# Minibinder design against ATP synthase subunit delta

The target was subunit delta of a gammaproteobacterial ATP synthase, the subunit that helps link the enzyme's peripheral stalk to its catalytic head.

Target sequence: MAEKSTVARPYAVAVFQMANASKQLKEWSAVLQTVALIAEDADIQTIISNTSVKKEQLAQVFIDVAGEVMTEQGSNLIKLLAENRRLNVIAEIAEQFETLKAEAEKTVEAEIISAQEVSAAQQSMITEKLKARLGCEVSLKCSVDESLMGGAIIKAGDMVIDGSVIGQLNKLSVELAG

The site lay between target residues T34 and V65, a largely helical stretch. It combined nonpolar side chains (L37, I38, I44, I47, V53, L58, V61, F62, V65) with acidic D41, D43 and D64, basic K54 and polar residues such as Q57.

The starting design was a 77-residue minibinder that met the site with two helices.

Starting sequence: HKKSKKDKKKKKKKKKKFSKDAKKFMIMLKIKALMRLLKLIKKEKRKNKGDDDEGEELEDIIELLQKLLKKAKKELQ

The predicted pose of the binder on its target:
């Protein structure tokens, strides 16, 4: 019922974690999207719930129809879902996987406000460090603000790193007052 | 302004064609699934010779699958 998304969540998270760790997000996305197209069909859903159709037959159909995009790990997932009578939530698993994948691949707009121009090499280093820290793609926007007197401020989503000279002076001022 | 209306009509027609192609792909997947399942169920019916109740249930499924398959093939056209 309304519980399909709840039932689907542990499968989607587990598959995402495995796919992300092995750098196979594209491959898993293709598998899940393909089988989800089949599972979303109302007539297929009726067949999934039919007690005269064996779990193994249903699993084999999904595996066969996925064809060349199907993988050994994908086949194992389909068989597991069939055994647990969860084939009816494949579409929800795929949807939640795509949300997790999109968040991992989403471009977080990061802004560098620097006292001096940032070279292409520096931008690349900052982008890679932000990617590692945030776990997602980063789109870097650079601007110059000479009033910083030196250093830079980095803003990425909710994260702010103030490495400017003005920021360091403000921190020191607060500590001295306190 | 006639060119502006003609450009909007071409853009709408192109978007409608893309949606049509995606729908055809989904129907083709459904047909493939129904055909594969029908094959598996017919194989299962042959293995269960002599079981009247189970055989009748399998025949009912075969008839359902054949009906759904015919419907899906019409939708593809």

All structures and binding outcomes here were computed, and none was measured in an assay. Each candidate carried one or two swaps in the binder and was compared with the current lead, the best design up to that point.

## Around target D64, I47 and Q57

Once R36Y was made in helix 1, the binder was predicted to grip the target more loosely than the starting design. The arginine had lain against target V61 and formed a salt bridge with target D64. Tyrosine touched both and added target Q60, but lacked the charge, which probably mattered more.

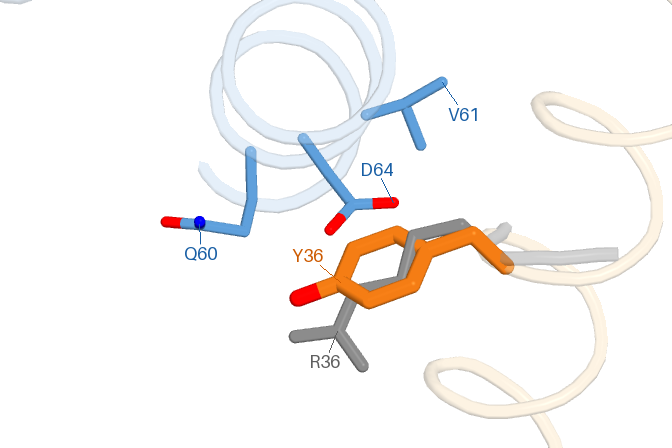
R36Y beside target Q60, V61 and D64, with the old side chain gray, the new one orange and target residues blue. The close-ups each come from a single predicted structure, whose polar contacts are dashed; only those that persist from model to model count as bonds in the text.

The predicted effect of R36H on binding was detrimental. Histidine stayed against target V61 and made a hydrogen bond to D64. That bond, from a mostly uncharged ring, seemed a poor substitute for the salt bridge.

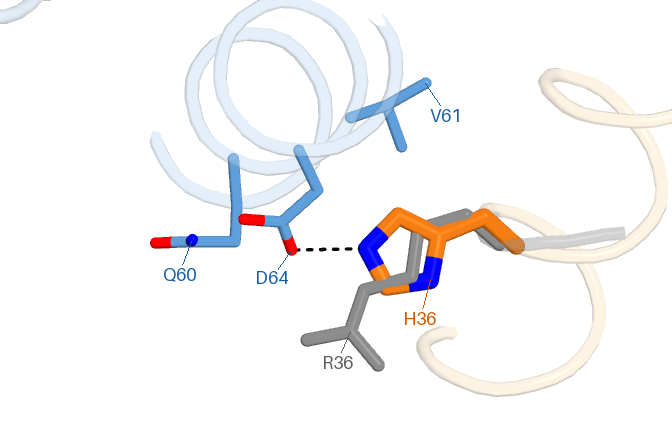
R36H with target Q60, V61 and D64.

As a variant of the current lead, L68Q was a far weaker predicted binder. This helix 2 leucine had rested on target D43 and I47, and with glutamine no reliable bound arrangement emerged. A polar amide was probably ill suited to covering the isoleucine.

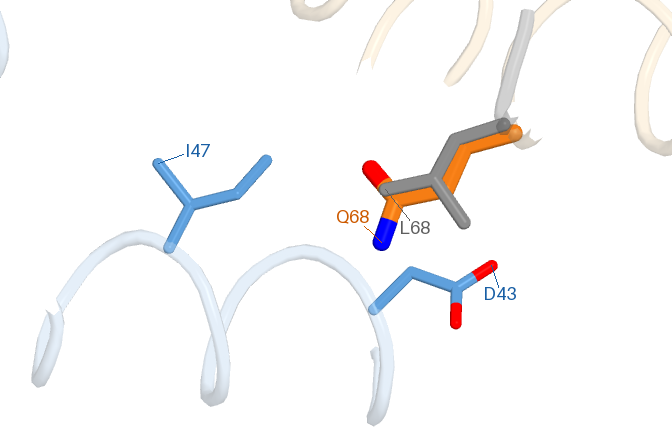
L68Q with target D43 and I47.

Introduced into helix 1, L40V was a setback for predicted binding. Leucine had reached target Q57 and Q60, while valine reached only Q57. Binder L34 picked up target I44, but binder L37 lost target V53. Valine may have been too short here, and it is also a poorer helix former.

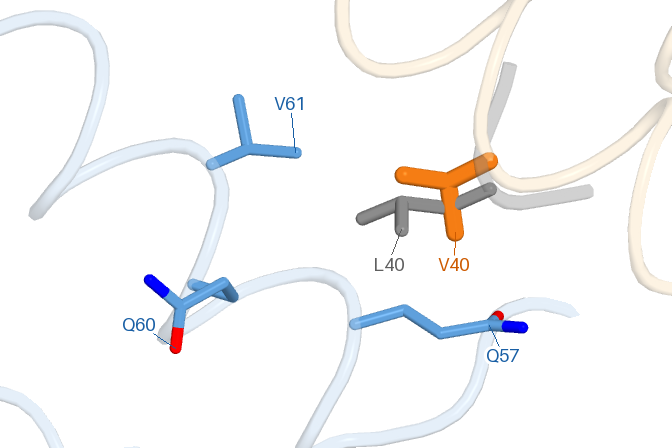
L40V with target Q57, Q60 and V61.

The candidate bearing K6A/L68F was predicted to outperform the current lead, and replaced it. Position 6 made no lasting target contact with either residue. Phenylalanine at 68 kept target D43 and I47 and extended to T46. Binder L34 also met target I44, and binder K71 formed a salt bridge with target D43. The broader nonpolar side chain was the likelier cause, though neither swap was tested alone.

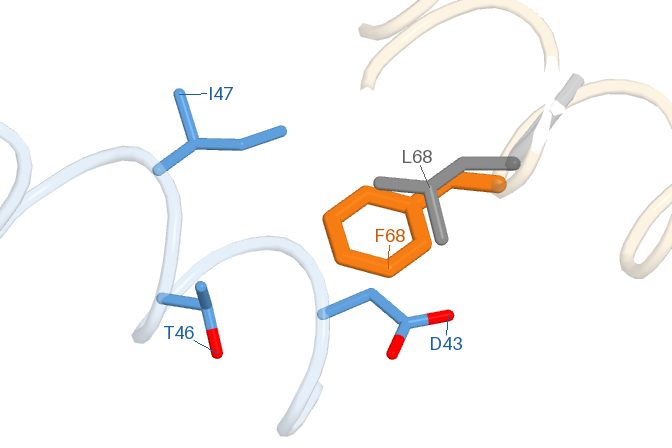
L68F with target D43, T46 and I47.

## The nonpolar patch and its charged rim

For A33V/K71Q, the predicted outcome was essentially no change in affinity. In helix 1, A33 had only grazed target I38, I44, V61 and V65, and valine settled against all four. In helix 2, Q71 gave up the salt bridge to target D43, and binder I61 lost target S52. Gains and losses may have cancelled.

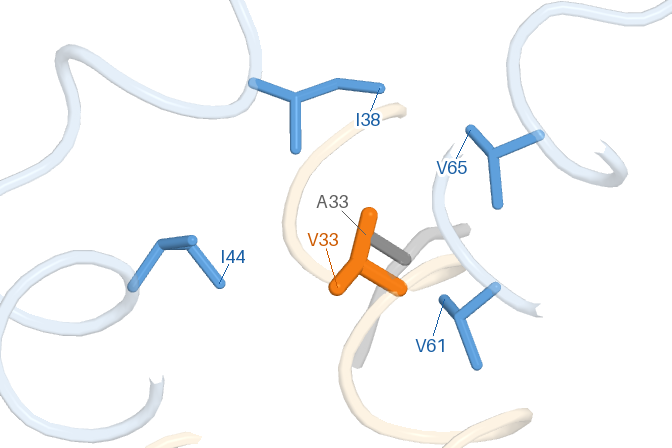
A33V with target I38, I44, V61 and V65.

With I41M in helix 1, the binder was expected to hold the target about as tightly as the current lead. Isoleucine had just brushed target Q57, whereas methionine lay against Q57 and V53. Binder L37 lost V53, so the contact apparently just changed hands.

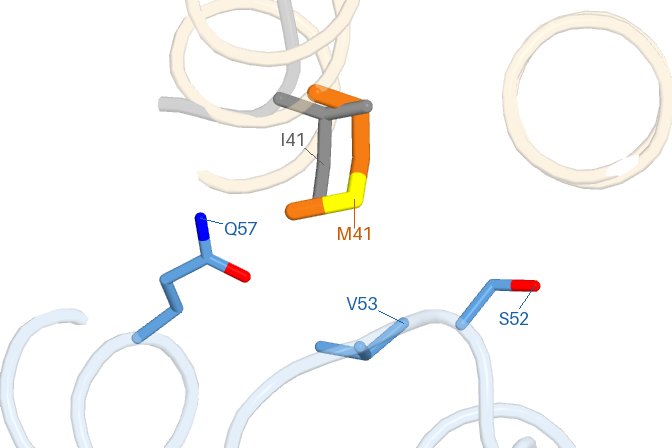
I41M with target S52, V53 and Q57.

The computed effect of K30E/R36E was severely detrimental. In helix 1, K30 had formed salt bridges with target D41 and D43, and R36 with target D64. With both charges reversed, no dependable complex was found. Repulsion from the aspartates was the likely reason, although the two swaps' shares could not be separated.

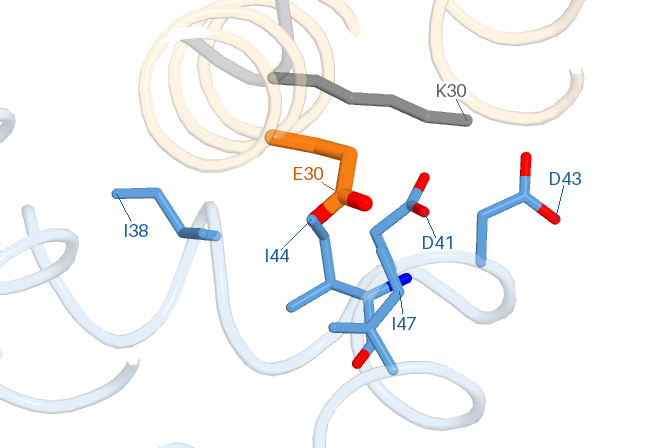
K30E, laid onto the earlier design's pose, with target I38, D41, D43, I44 and I47.

R36K was modelled as about as effective a binder as the current lead. Lysine preserved both the contact with target V61 and the salt bridge to D64. Alongside the tyrosine and histidine results, this suggested that positive charge mattered more than arginine's particular shape.

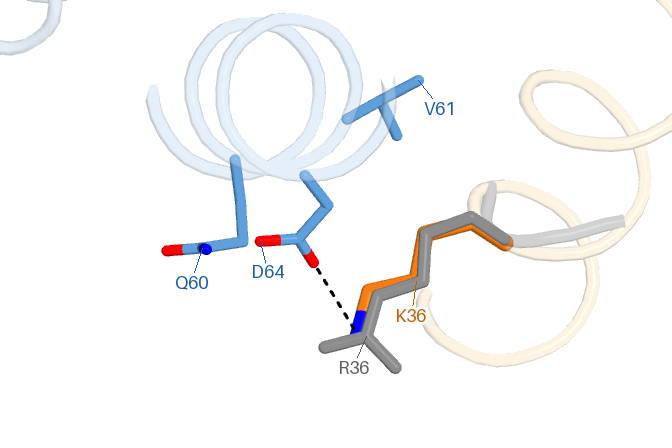
R36K with target Q60, V61 and D64.

## Along binder helix 1

K13N was a neutral change for predicted binding. Neither residue at this early helix 1 position stayed in contact with the target, so there was presumably little to gain or lose.

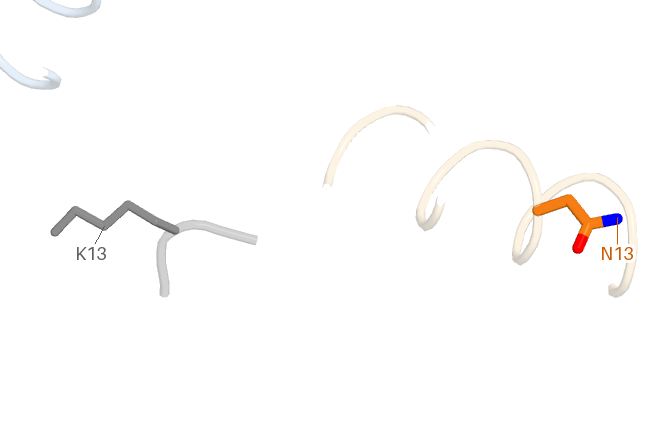
K13N, with the old binder laid onto the new pose and no target residue close enough to draw.

The candidate bearing K13F/L34E underperformed the current lead by a wide margin in the predictions. Position 13 remained off the interface. Binder L34 had covered target I44, and glutamate instead put a negative charge near target D41 and D43. Binder K30 stopped resting against D43 and binder L37 lost target V53, although binder E57 gained a hydrogen bond to target S52. Charge repulsion was the most plausible cause, but L34E was not tested alone.

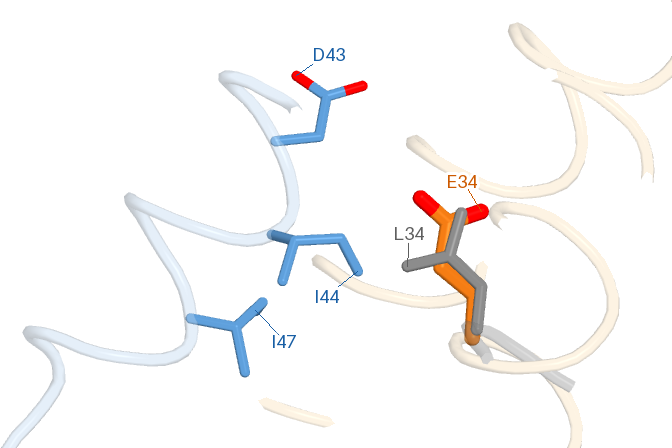
L34E with target D43, I44 and I47.

For M26A, the predicted outcome was a gain of affinity, and it became the current lead. Methionine had lain against target L37, which alanine hardly reached. Binder E57 gained a hydrogen bond to target S52, while binder R36 no longer rested against target D64. These contacts did not clearly explain the gain.

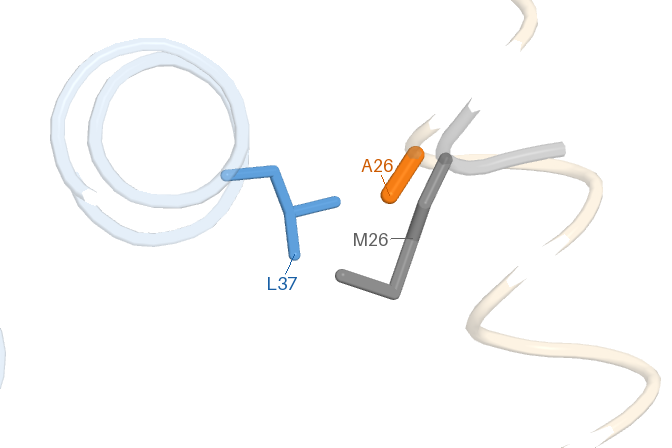
M26A with target L37.

Once A33F/I61V was made, the binder was predicted to grip more tightly than the current lead, and both swaps were carried forward. Where alanine had made only glancing contact, F33 pressed against target I38, I44, V61 and V65 and also reached F62. In helix 2, the smaller residue at 61 kept target V53 but lost N50. Binder K30 gained target I44, and binder E57 lost its bond to target S52. Filling the nonpolar patch with a ring probably outweighed those losses, though the two swaps were not separated.

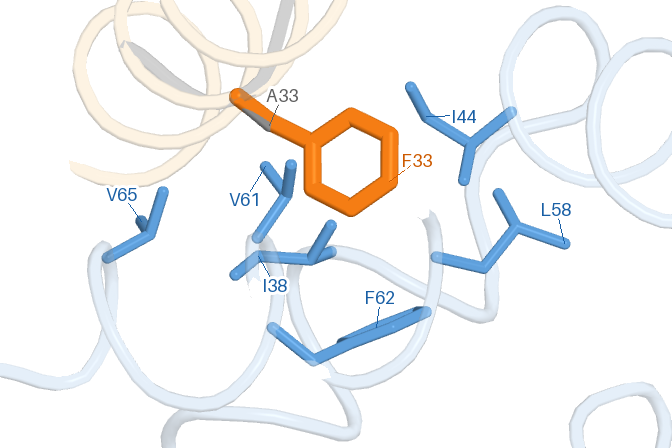
A33F with target I38, I44, L58, V61, F62 and V65.

## The binder's N-terminus and the edge at target K54 and Q57

The predicted effect of K3V was neutral. This position in the binder's N-terminal loop had no persistent target contact before or after.

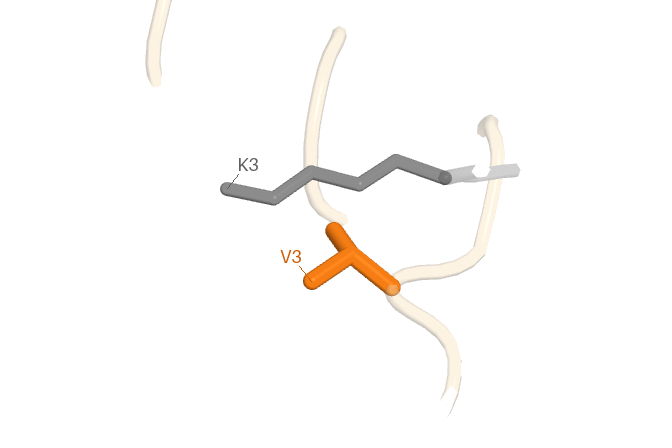
K3V, with the old binder laid onto the new pose and no target residue within drawing range.

As a variant of the current lead, H1Q/L40I was a comparable predicted binder. Position 1 stayed off the interface, and isoleucine at 40 touched target Q57 as leucine had. Isoleucine branches like valine but matches leucine in size, which hinted that bulk explained the earlier L40V result, although the lead had since changed.

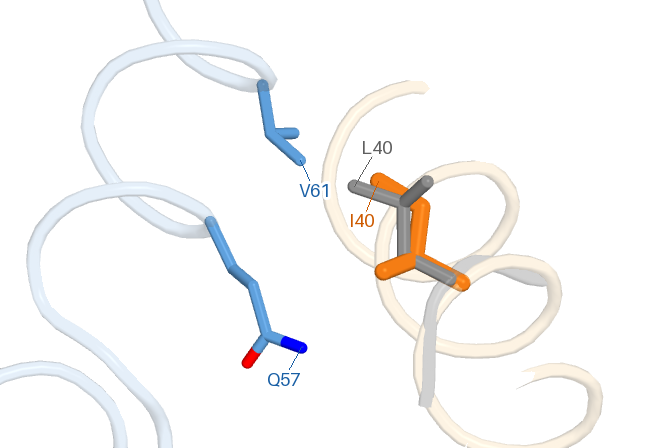
L40I with target Q57 and V61.

Introduced together, L40I/I41Y made little difference to predicted binding. I40 again kept target Q57. Unlike the isoleucine it replaced, Y41 lay against target V53 and Q57, with hydrogen bonds to Q57 and the K54 backbone. Binder F33, V61 and K71 gained packing with target L58, S52 and D43, respectively. However, binder L37 lost target V53 and binder E44 lost its salt bridge to target K54, possibly offsetting the gains.

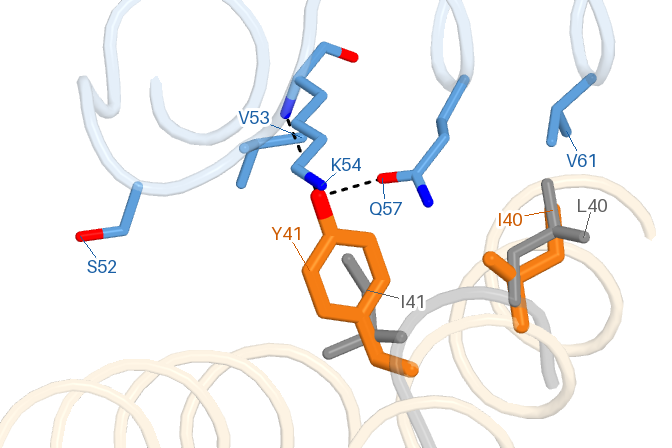
L40I/I41Y with target S52, V53, K54, Q57 and V61.

The candidate bearing L40M/E44D was predicted to perform like the current lead. Methionine reached beyond target Q57 to Q60 and V61. The shorter acid at binder position 44, in helix 1, kept the salt bridge to target K54 and the hydrogen bond to Q57, but no longer lay along the lysine. Added and lost packing may have balanced.

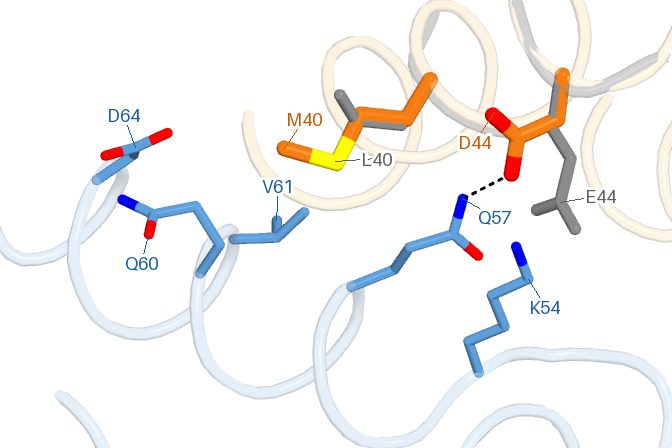
L40M/E44D with target K54, Q57, Q60, V61 and D64.

For H1Q/K5P, the predicted outcome was no real change in affinity. Neither position engaged the target before or after. Proline can disrupt helices, but was probably tolerated so near the start of helix 1.

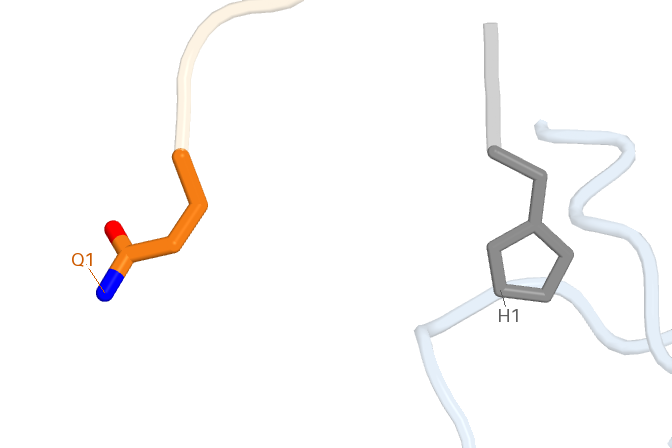
H1Q, with the old binder laid onto the new pose and no target residue near enough to show.

## The interface as a whole

The best design carried K6A/M26A/A33F/I61V/L68F. It had a confidently modelled interface and was predicted to bind far better than the starting design.

Final sequence: HKKSKADKKKKKKKKKKFSKDAKKFAIMLKIKFLMRLLKLIKKEKRKNKGDDDEGEELEDVIELLQKFLKKAKKELQ

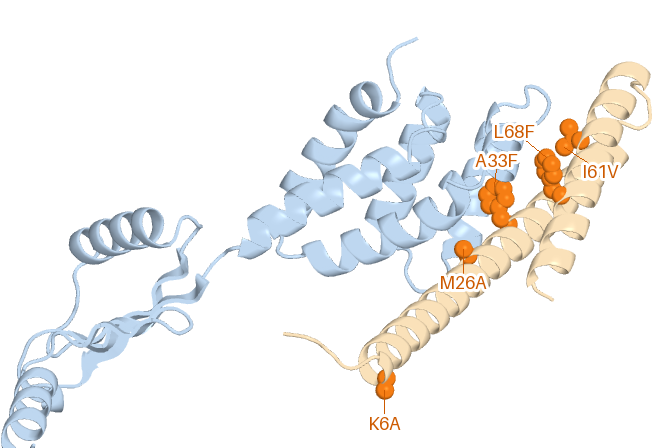
The final complex, with the target pale blue, the binder pale orange and side chains that differ from the start as orange spheres.

The predictions favored a nonpolar core, with phenylalanine at binder position 33 over target I38, I44, V61, F62 and V65, and another at 68 over target T46 and I47. Both arrived with a second swap. Binder F25, L29, L34, L37, V61 and L65 supplied further nonpolar contact. Alanine was preferred to methionine at 26, and leucine, isoleucine or methionine suited 40.

At the rim, the predictions favored charges opposite to the target's: lysine at binder positions 30 and 71 by target D41 and D43, and an acid at 44 by target K54. Arginine or lysine suited 36, near target D64, although that salt bridge was not seen in the final model. Extra bulk at 41 and the swaps in the first few binder residues brought no evident benefit on their own account. The predictions argued against glutamine at 68, valine at 40, tyrosine or histidine at 36, and especially acids facing the target's aspartates from positions 30, 34 and 36.